# Mutating a nanobody against a sigma-70 region 4 protein

The starting nanobody sits against the helices of its target, an RNA polymerase sigma-70 region 4 domain-containing protein, mainly through CDR2 and CDR3.

Target sequence: MTREKLEEYKSKKDEIHELQQKLQHLGEGDSLIGNDVILDYQTGYPRPQSIVGYDYLKEQHLKNKWQHNLDKLTVECIEVELWIEEIPDSLTRRIFRMRYIDGKSQEEVGKAVHMSQSNVSRKIENYINLHKMHKKV

Starting nanobody: EVQLVESGGGLVQAGGSLRLSCAASGFTVSTSGVYWYRQAPGKQRVVVASIFPGGATVYSNSVKGRFTISRDNAKNTVYLQMNSLKPEDTAVYYCARLTGSIFDTAGHWGQGTQVTVSS

Here is the predicted structure of the unmutated complex.
């Protein structure tokens, strides 16, 4: 786990929310592309694909792109969440949860755990560096 | 509406294997994603594996390399293959519809299936 991945968690959670809203609007039929436009394979009308196929393909492309990004961000966020919750030391786990999941400042975390801001920062840095060394084994 | 039914639990010796099944209805497992979690007696529920709509998987460190999550879209079913089982894996195993965070406890889950690993 890197400091960069921990620090990016909140922004990724915000982007997940934004993508969920975009996907919800497509599913509600408020899109520029109608989900209810269906080609009837039995009618054989002359050129449905020149208009309907374009709109359908555009909607599928947007949906696939947004869904792909949503999945990638969600995987990254769940990896951060699992890593923090698997920290064995209770104090260290609380510090990381407050700092990176709850989005509290180091000063706010220090007040909650009765430590100075500088000691909170040092504890975070030491734990991250310890795990970098173990990962390199 | 949304229902998940877990099965495949049982008693097994350490080092053994089990395959759990999660039959879903009311949603499509390929478009919503599913996770497995477990709850040991007197402990909090923890997520052990997730499968996402795109097929990506995430595992807790305690089960990496031993457990494999997979799905059968035709049966709308998700599986958890559990190998090299340890007594610490003893728990009730639940599946749930994936909602984007391991902290999101509002959702649809099954009744669970008991897994007991003896030494």
């Amino acid at each position: 786990m890197t400091r960069e991945k921990l620090e990016e968690y909140k922004s990724k959670k915000d982007e997940i929310h934004e993508l969920q809203q975009k996907l919800q609007h497509l599913g509600e039929g408020d899109s520029l592309i109608g989900n209810d436009v269906i080609l009837d394979y039995q009618t054989g009308y002359p050129r449905p694909q020149s208009i309907v196929g374009y709109d359908y393909l555009k909607e599928q492309h947007l949906k696939n792109k947004w869904q792909h990004n949503l999945d990638k961000l969600t995987v990254e966020c769940i990896e951060v969440e699992l890593w923090i919750e698997e920290i064995p030391d209770s104090l260290t786990r609380r510090i990381f949860r407050m700092r990176y999941i709850d989005g509290k400042s180091q000063e706010e975390v220090g007040k909650a755990v009765h430590m100075s801001q500088s000691n909170v920062s040092r504890k975070i840095e030491n734990y991250i560096n310890l795990h970098k060394m173990h990962k390199k084994v | 509406e949304v229902q998940l039914v877990e099965s495949g639990g049982g008693l097994v010796q350490a080092g053994g294997s089990l395959r759990l099944s999660c039959a879903a209805s009311g949603f499509t497992v390929s478009t919503s994603g599913v996770y497995w979690y477990r709850q040991a007696p007197g402990k909090q529920r923890v997520v052990v594996a997730s499968i996402f709509p795109g097929g990506a998987t995430v595992y807790s460190n305690s089960v990496k390399g031993r457990f494999t999550i997979s799905r059968d879209n035709a049966k709308n079913t998700v599986y958890l293959q559990m190998n090299s089982l340890k007594p610490e894996d003893t728990a009730v195993y639940y599946c749930a519809r994936l909602t984007g965070s391991i902290f999101d406890t509002a959702g649809h889950w099954g009744q669970g299936t008991q897994v007991t690993v003896s030494s």

Numbering is sequential along each chain, not an antibody scheme. In CDR2, Phe52 rests on target Thr74, Val75 and Ile78, while Pro53 and Gly54 meet target Asp71. In CDR3, Ser101, Ile102 and Phe103 gather around target Glu81. All structures and binding effects here, however plausible, are computed rather than measured.

## Round 1: Ala56Ser

Checked in silico, Ala56Ser looks like a wash. Either side chain at this CDR2 position only grazes target Val75, so the hydroxyl finds no partner. The starting design stays.

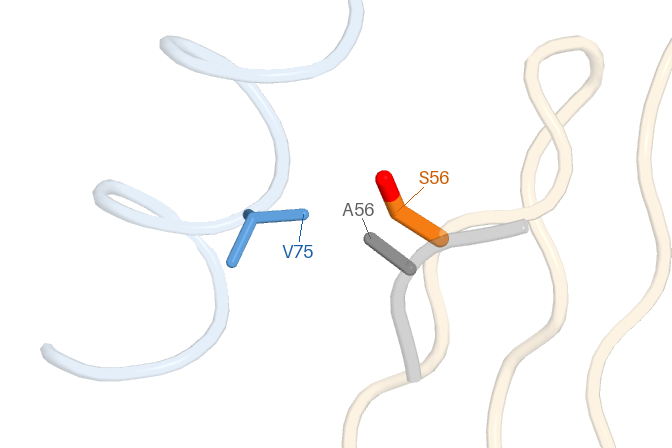
Ala56Ser beside target Val75, with the old side chain gray, the new one orange and target residues blue. In every panel, a dashed line is a polar contact in that particular model; the text follows the consensus of the predictions, so the two can differ.

## Round 2: Ile102Thr

Per the model, Ile102Thr probably lowers affinity. Ile102 lies against target Ile78, Glu81 and Leu82, and with threonine the nanobody cannot be placed reliably. A smaller, more polar side chain presumably covers that partly greasy patch poorly. Ile102 stays.

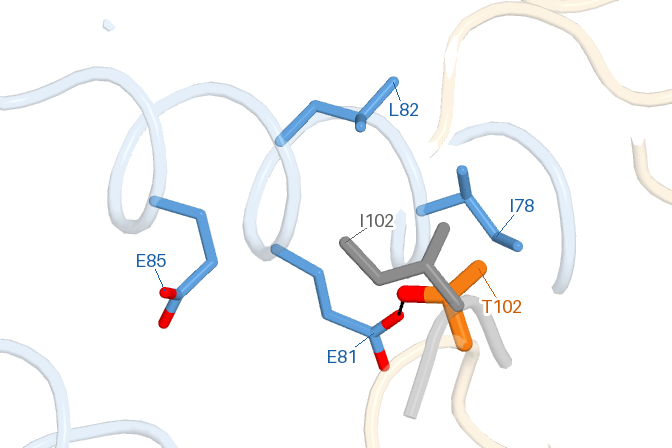
Ile102Thr with target Ile78, Glu81, Leu82 and Glu85.

## Round 3: Leu98Thr + Ile102Lys

The predicted effect of Leu98Thr + Ile102Lys is weaker binding. CDR3's Leu98 only brushes target Thr74 beforehand, and the variant has no dependable pose. Losing hydrophobic Ile102 is again a suspect, though neither mutation is isolated. Both are dropped.

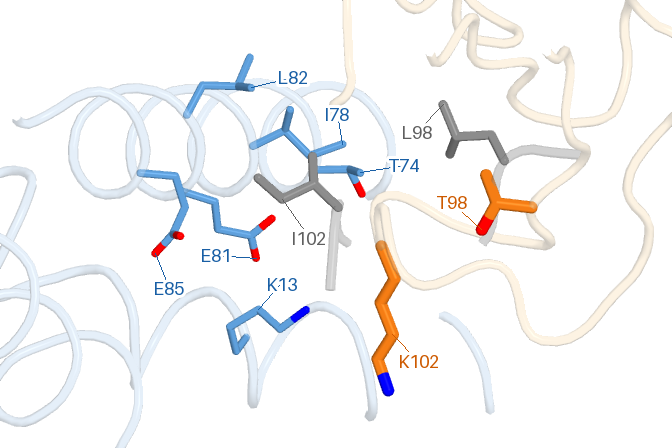
Leu98Thr + Ile102Lys laid onto the earlier pose, near target Thr74, Ile78, Glu81 and Leu82.

## Round 4: Ala56Ser + Thr99Leu

Here Ala56Ser + Thr99Leu is examined, and predicted binding is about the same. Ser56 still just skims target Val75, while CDR3 position 99 loses its faint touch on target Gln20. Neither does much at this interface, and neither is kept.

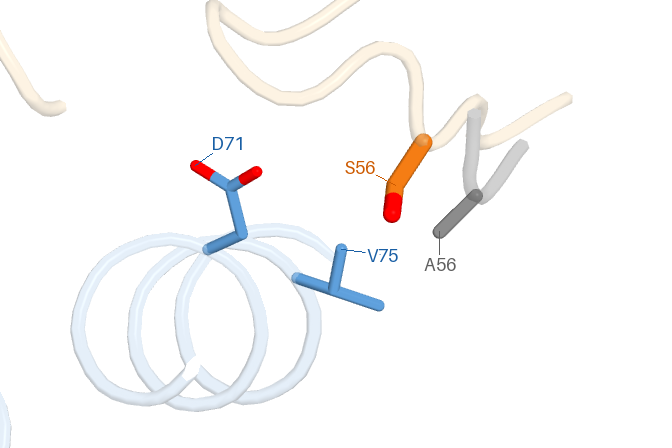
Ala56Ser with target Asp71 and Val75.

## Round 5: Ser101Asn

In silico, Ser101Asn looks like a major upgrade. Serine's hydrogen bond to target Glu81 gives way to packing against that residue. Framework Val46 and Val47 pick up target Glu85, and the binder's Gly55 backbone bonds to target Asp71, while binder Pro53, Val58 and Asn61 lose packing. The slightly larger amide may help reseat the nanobody. This becomes the best design so far.

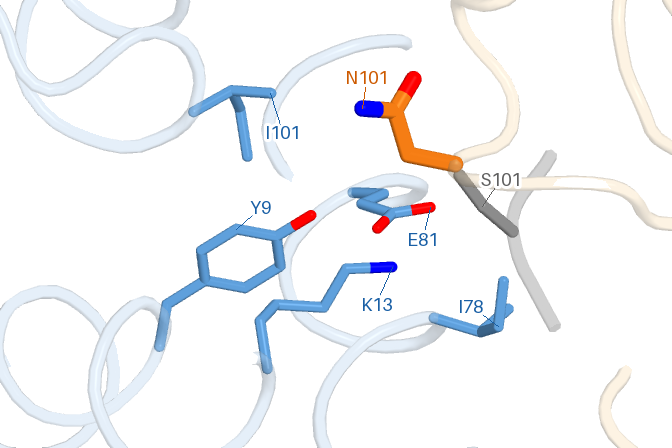
Ser101Asn with target Tyr9, Lys13, Ile78, Glu81 and Ile101.

## Round 6: Thr31Ser + Asn101Ser

Per the model, Thr31Ser + Asn101Ser probably reduces affinity. CDR1 position 31 has no lasting target contact either way. Ser101 regains its bond to target Glu81, but the binder's new Val46, Val47 and Gly55 contacts vanish. That mirrors round 5 and points to the reversion. Both mutations are discarded.

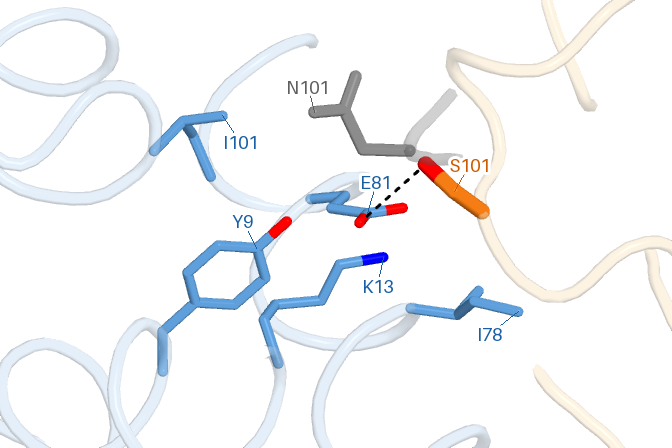
Asn101Ser with target Tyr9, Lys13, Ile78, Glu81 and Ile101.

## Round 7: Phe52His + Ala56Ser

The expected effect of Phe52His + Ala56Ser is stronger binding. Histidine keeps the ring's packing, reaches target Asp71 and hydrogen-bonds to target Thr74. Ser56 now bonds to target Asp71 through both backbone and hydroxyl, a natural match for a carboxylate. Since Ala56Ser alone is neutral in the starting design, any benefit from it may depend on its surroundings. The pair is carried forward, with the credit undivided.

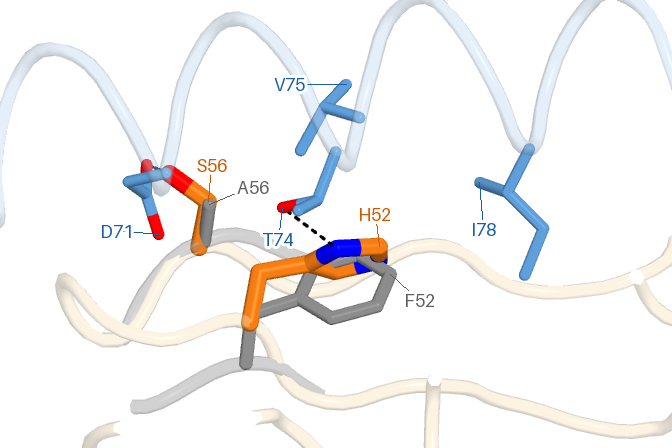
Phe52His + Ala56Ser with target Asp71, Thr74, Val75 and Ile78.

## Round 8: Gly100Asp

Here Gly100Asp is examined, and modelled binding is essentially unaffected. This CDR3 position keeps its backbone hydrogen bond to target Lys13 and adds a salt bridge. However, binder His52 loses its bond to target Thr74 and its packing against target Val75, which may offset the gain. Gly100 stays.

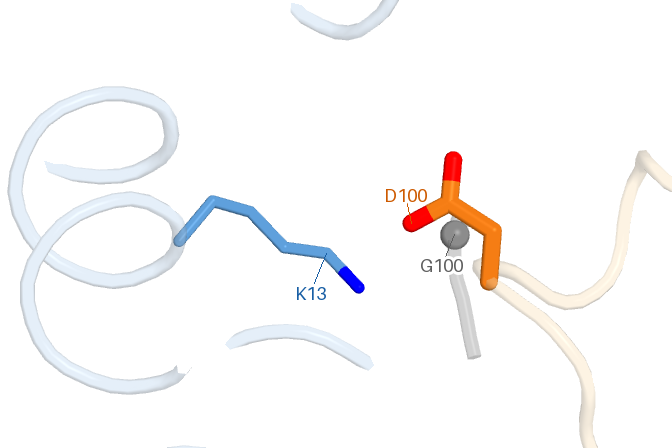
Gly100Asp with target Lys13.

## Round 9: His52Phe + Ile102Ser

Checked computationally, His52Phe + Ile102Ser looks like a severe downgrade. Phe52 lacks the bond to target Thr74 and leaves target Ile78. Ser102 keeps none of isoleucine's contacts with target Ile78, Glu81, Leu82 and Glu85. The nanobody shifts, breaking its Gly54 and Gly55 bonds to target Asp71. This fits a need for hydrophobic bulk at 102, though both mutations may contribute. Neither is kept.

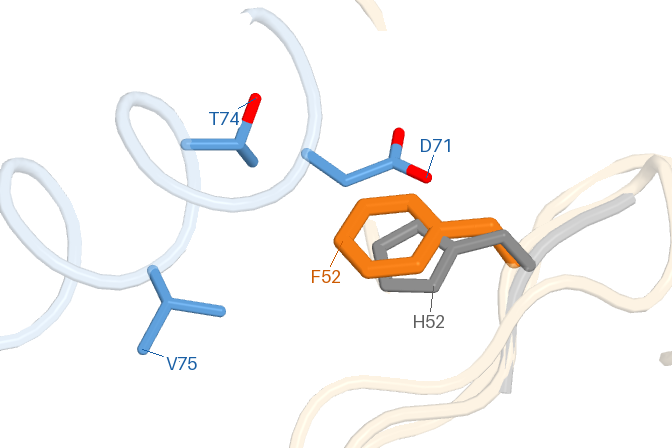
His52Phe with target Asp71, Thr74 and Val75, the old binder laid onto the new pose.

## Round 10: Val34Ile + Gly100Asp

Per the model, Val34Ile + Gly100Asp probably boosts affinity. The contact changes repeat round 8, including the salt bridge to target Lys13, but the binder's Val47 backbone also bonds to target Glu85. Because Gly100Asp alone is neutral, Val34Ile appears to tip the balance, by itself or together with Asp100. This CDR1 position has no steady target contact, so its effect is presumably indirect. Both join the best design so far.

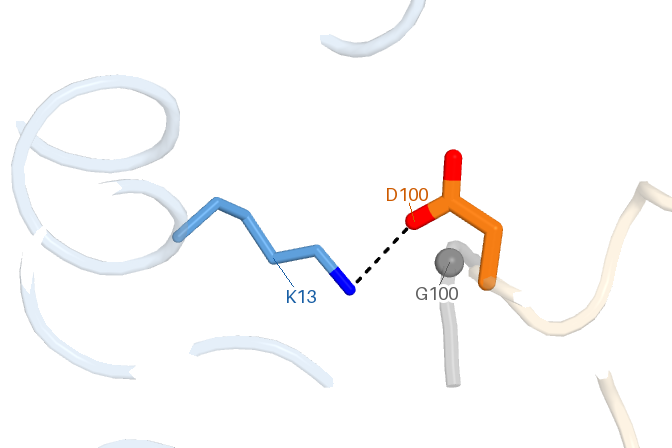
Gly100Asp beside target Lys13.

## Round 11: Gly55Arg + Asn101Phe

The computed effect of Gly55Arg + Asn101Phe is that binding weakens. In CDR2, Arg55 loses glycine's backbone bond to target Asp71. Phe101 spreads across target Lys13, Ile16, Thr74, Cys77, Ile78 and Glu81, yet binder Val46 and Val47 lose target Glu85. Broader local packing apparently fails to repay those losses, and the pair is dropped.

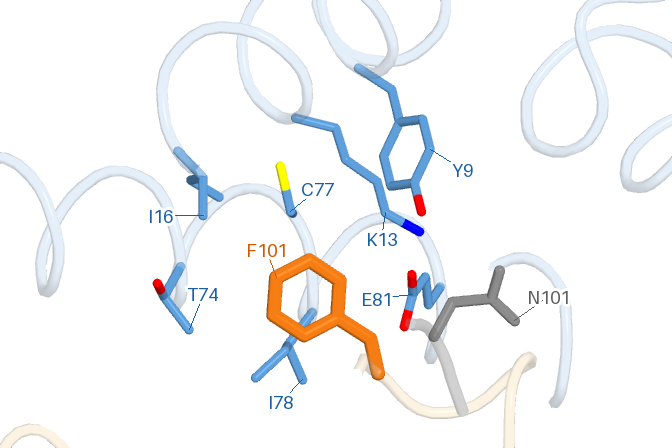
Asn101Phe with target Lys13, Ile16, Thr74, Cys77, Ile78 and Glu81.

## Round 12: Pro53Gln + Phe103Leu

Here Pro53Gln + Phe103Leu is examined, and predicted binding is sharply diminished. Position 53 only skims the target either way. Phe103 covers target Glu81, Ile84, Glu85, Arg97 and Ile101, whereas leucine misses the first two. The lost aromatic surface seems the likelier cause, though removing proline could also loosen CDR2. Neither mutation is kept.

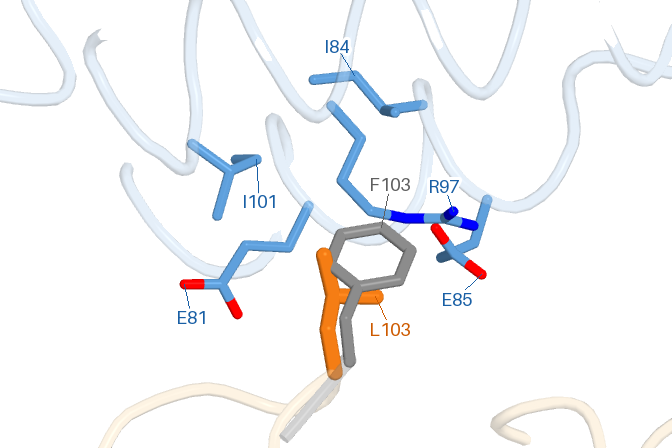
Phe103Leu with target Glu81, Ile84, Glu85, Arg97 and Ile101.

## Round 13: Asn101Val

Run in silico, Asn101Val looks like a big downgrade. Valine still meets target Glu81 but trades target Ile101 for target Lys13 and Ile78. Binder Val46 and Val47 again lose target Glu85, and His52 comes off target Ile78. A branched, nonpolar side chain may seat the loop less well. Asn101 stays.

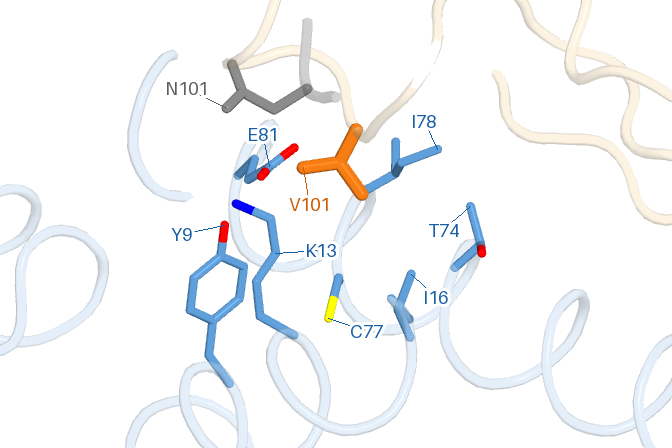
Asn101Val with target Lys13, Ile78 and Glu81, the old binder laid onto the new pose.

## Round 14: Ser50Ala + Phe103Leu

Per the model, Ser50Ala + Phe103Leu probably cuts affinity substantially. CDR2's Ser50 only grazes target Ile78 beforehand, and the variant gives no trustworthy pose to explain the drop. Phe103Leu is the common factor with round 12, although it is never tested alone. The pair is discarded.

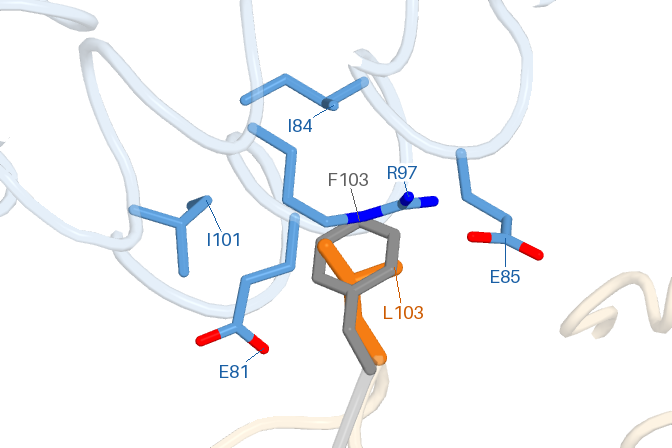
Phe103Leu beside target Glu81, Ile84, Glu85, Arg97 and Ile101.

## Round 15: His52Glu + Ser56Tyr

The expected effect of His52Glu + Ser56Tyr is much weaker binding. Beforehand, His52 rests on target Thr74 and Ile78, and Ser56 bonds to target Asp71. The variant's placement is uncertain, but glutamate could repel that aspartate, and tyrosine may be too bulky to replace serine. Neither is kept.

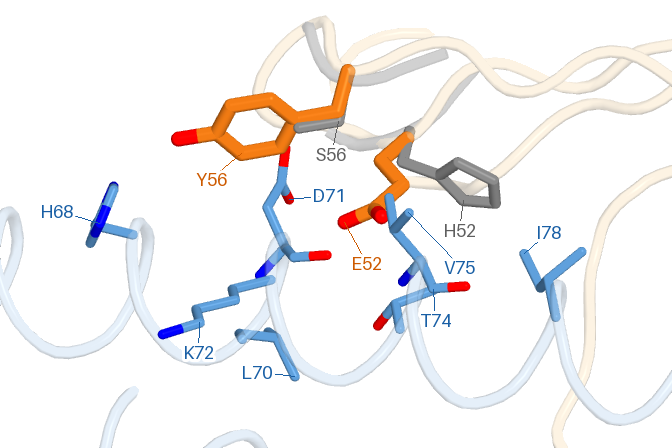
His52Glu + Ser56Tyr laid onto the earlier pose, near target Asp71, Thr74, Val75 and Ile78.

## What this target wants

The best design overall comes from round 10 and is predicted to bind far better than the start. It carries Val34Ile + Phe52His + Ala56Ser + Gly100Asp + Ser101Asn.

Final nanobody: EVQLVESGGGLVQAGGSLRLSCAASGFTVSTSGIYWYRQAPGKQRVVVASIHPGGSTVYSNSVKGRFTISRDNAKNTVYLQMNSLKPEDTAVYYCARLTDNIFDTAGHWGQGTQVTVSS

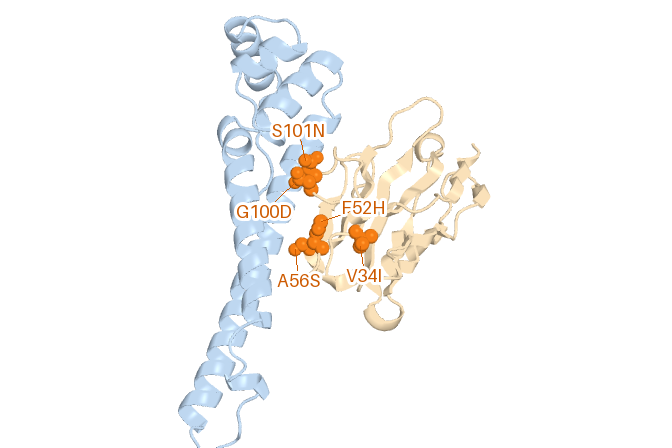
The final complex, with the target pale blue, the binder pale orange and side chains that differ from the start as orange spheres.

In CDR3, the predictions favor a mid-sized polar Asn101 against target Glu81, hydrophobic Ile102 on target Leu82, and aromatic Phe103 reaching target Ile84 and Arg97. In CDR2, they favor His52's polar ring over target Thr74 and Ile78, with small Gly54, Gly55 and Ser56 hydrogen-bonding to target Asp71. Asp100 pairs with target Lys13, but a gain appears only alongside Ile34. Framework contact with target Glu85 also looks worth preserving.

The predictions argue against polar replacements at binder position 102 and serine or valine at 101. With less certainty, because those mutations come in pairs, they also disfavor phenylalanine at 101, a smaller residue at 103, an acid at 52 and bulk at 55 or 56.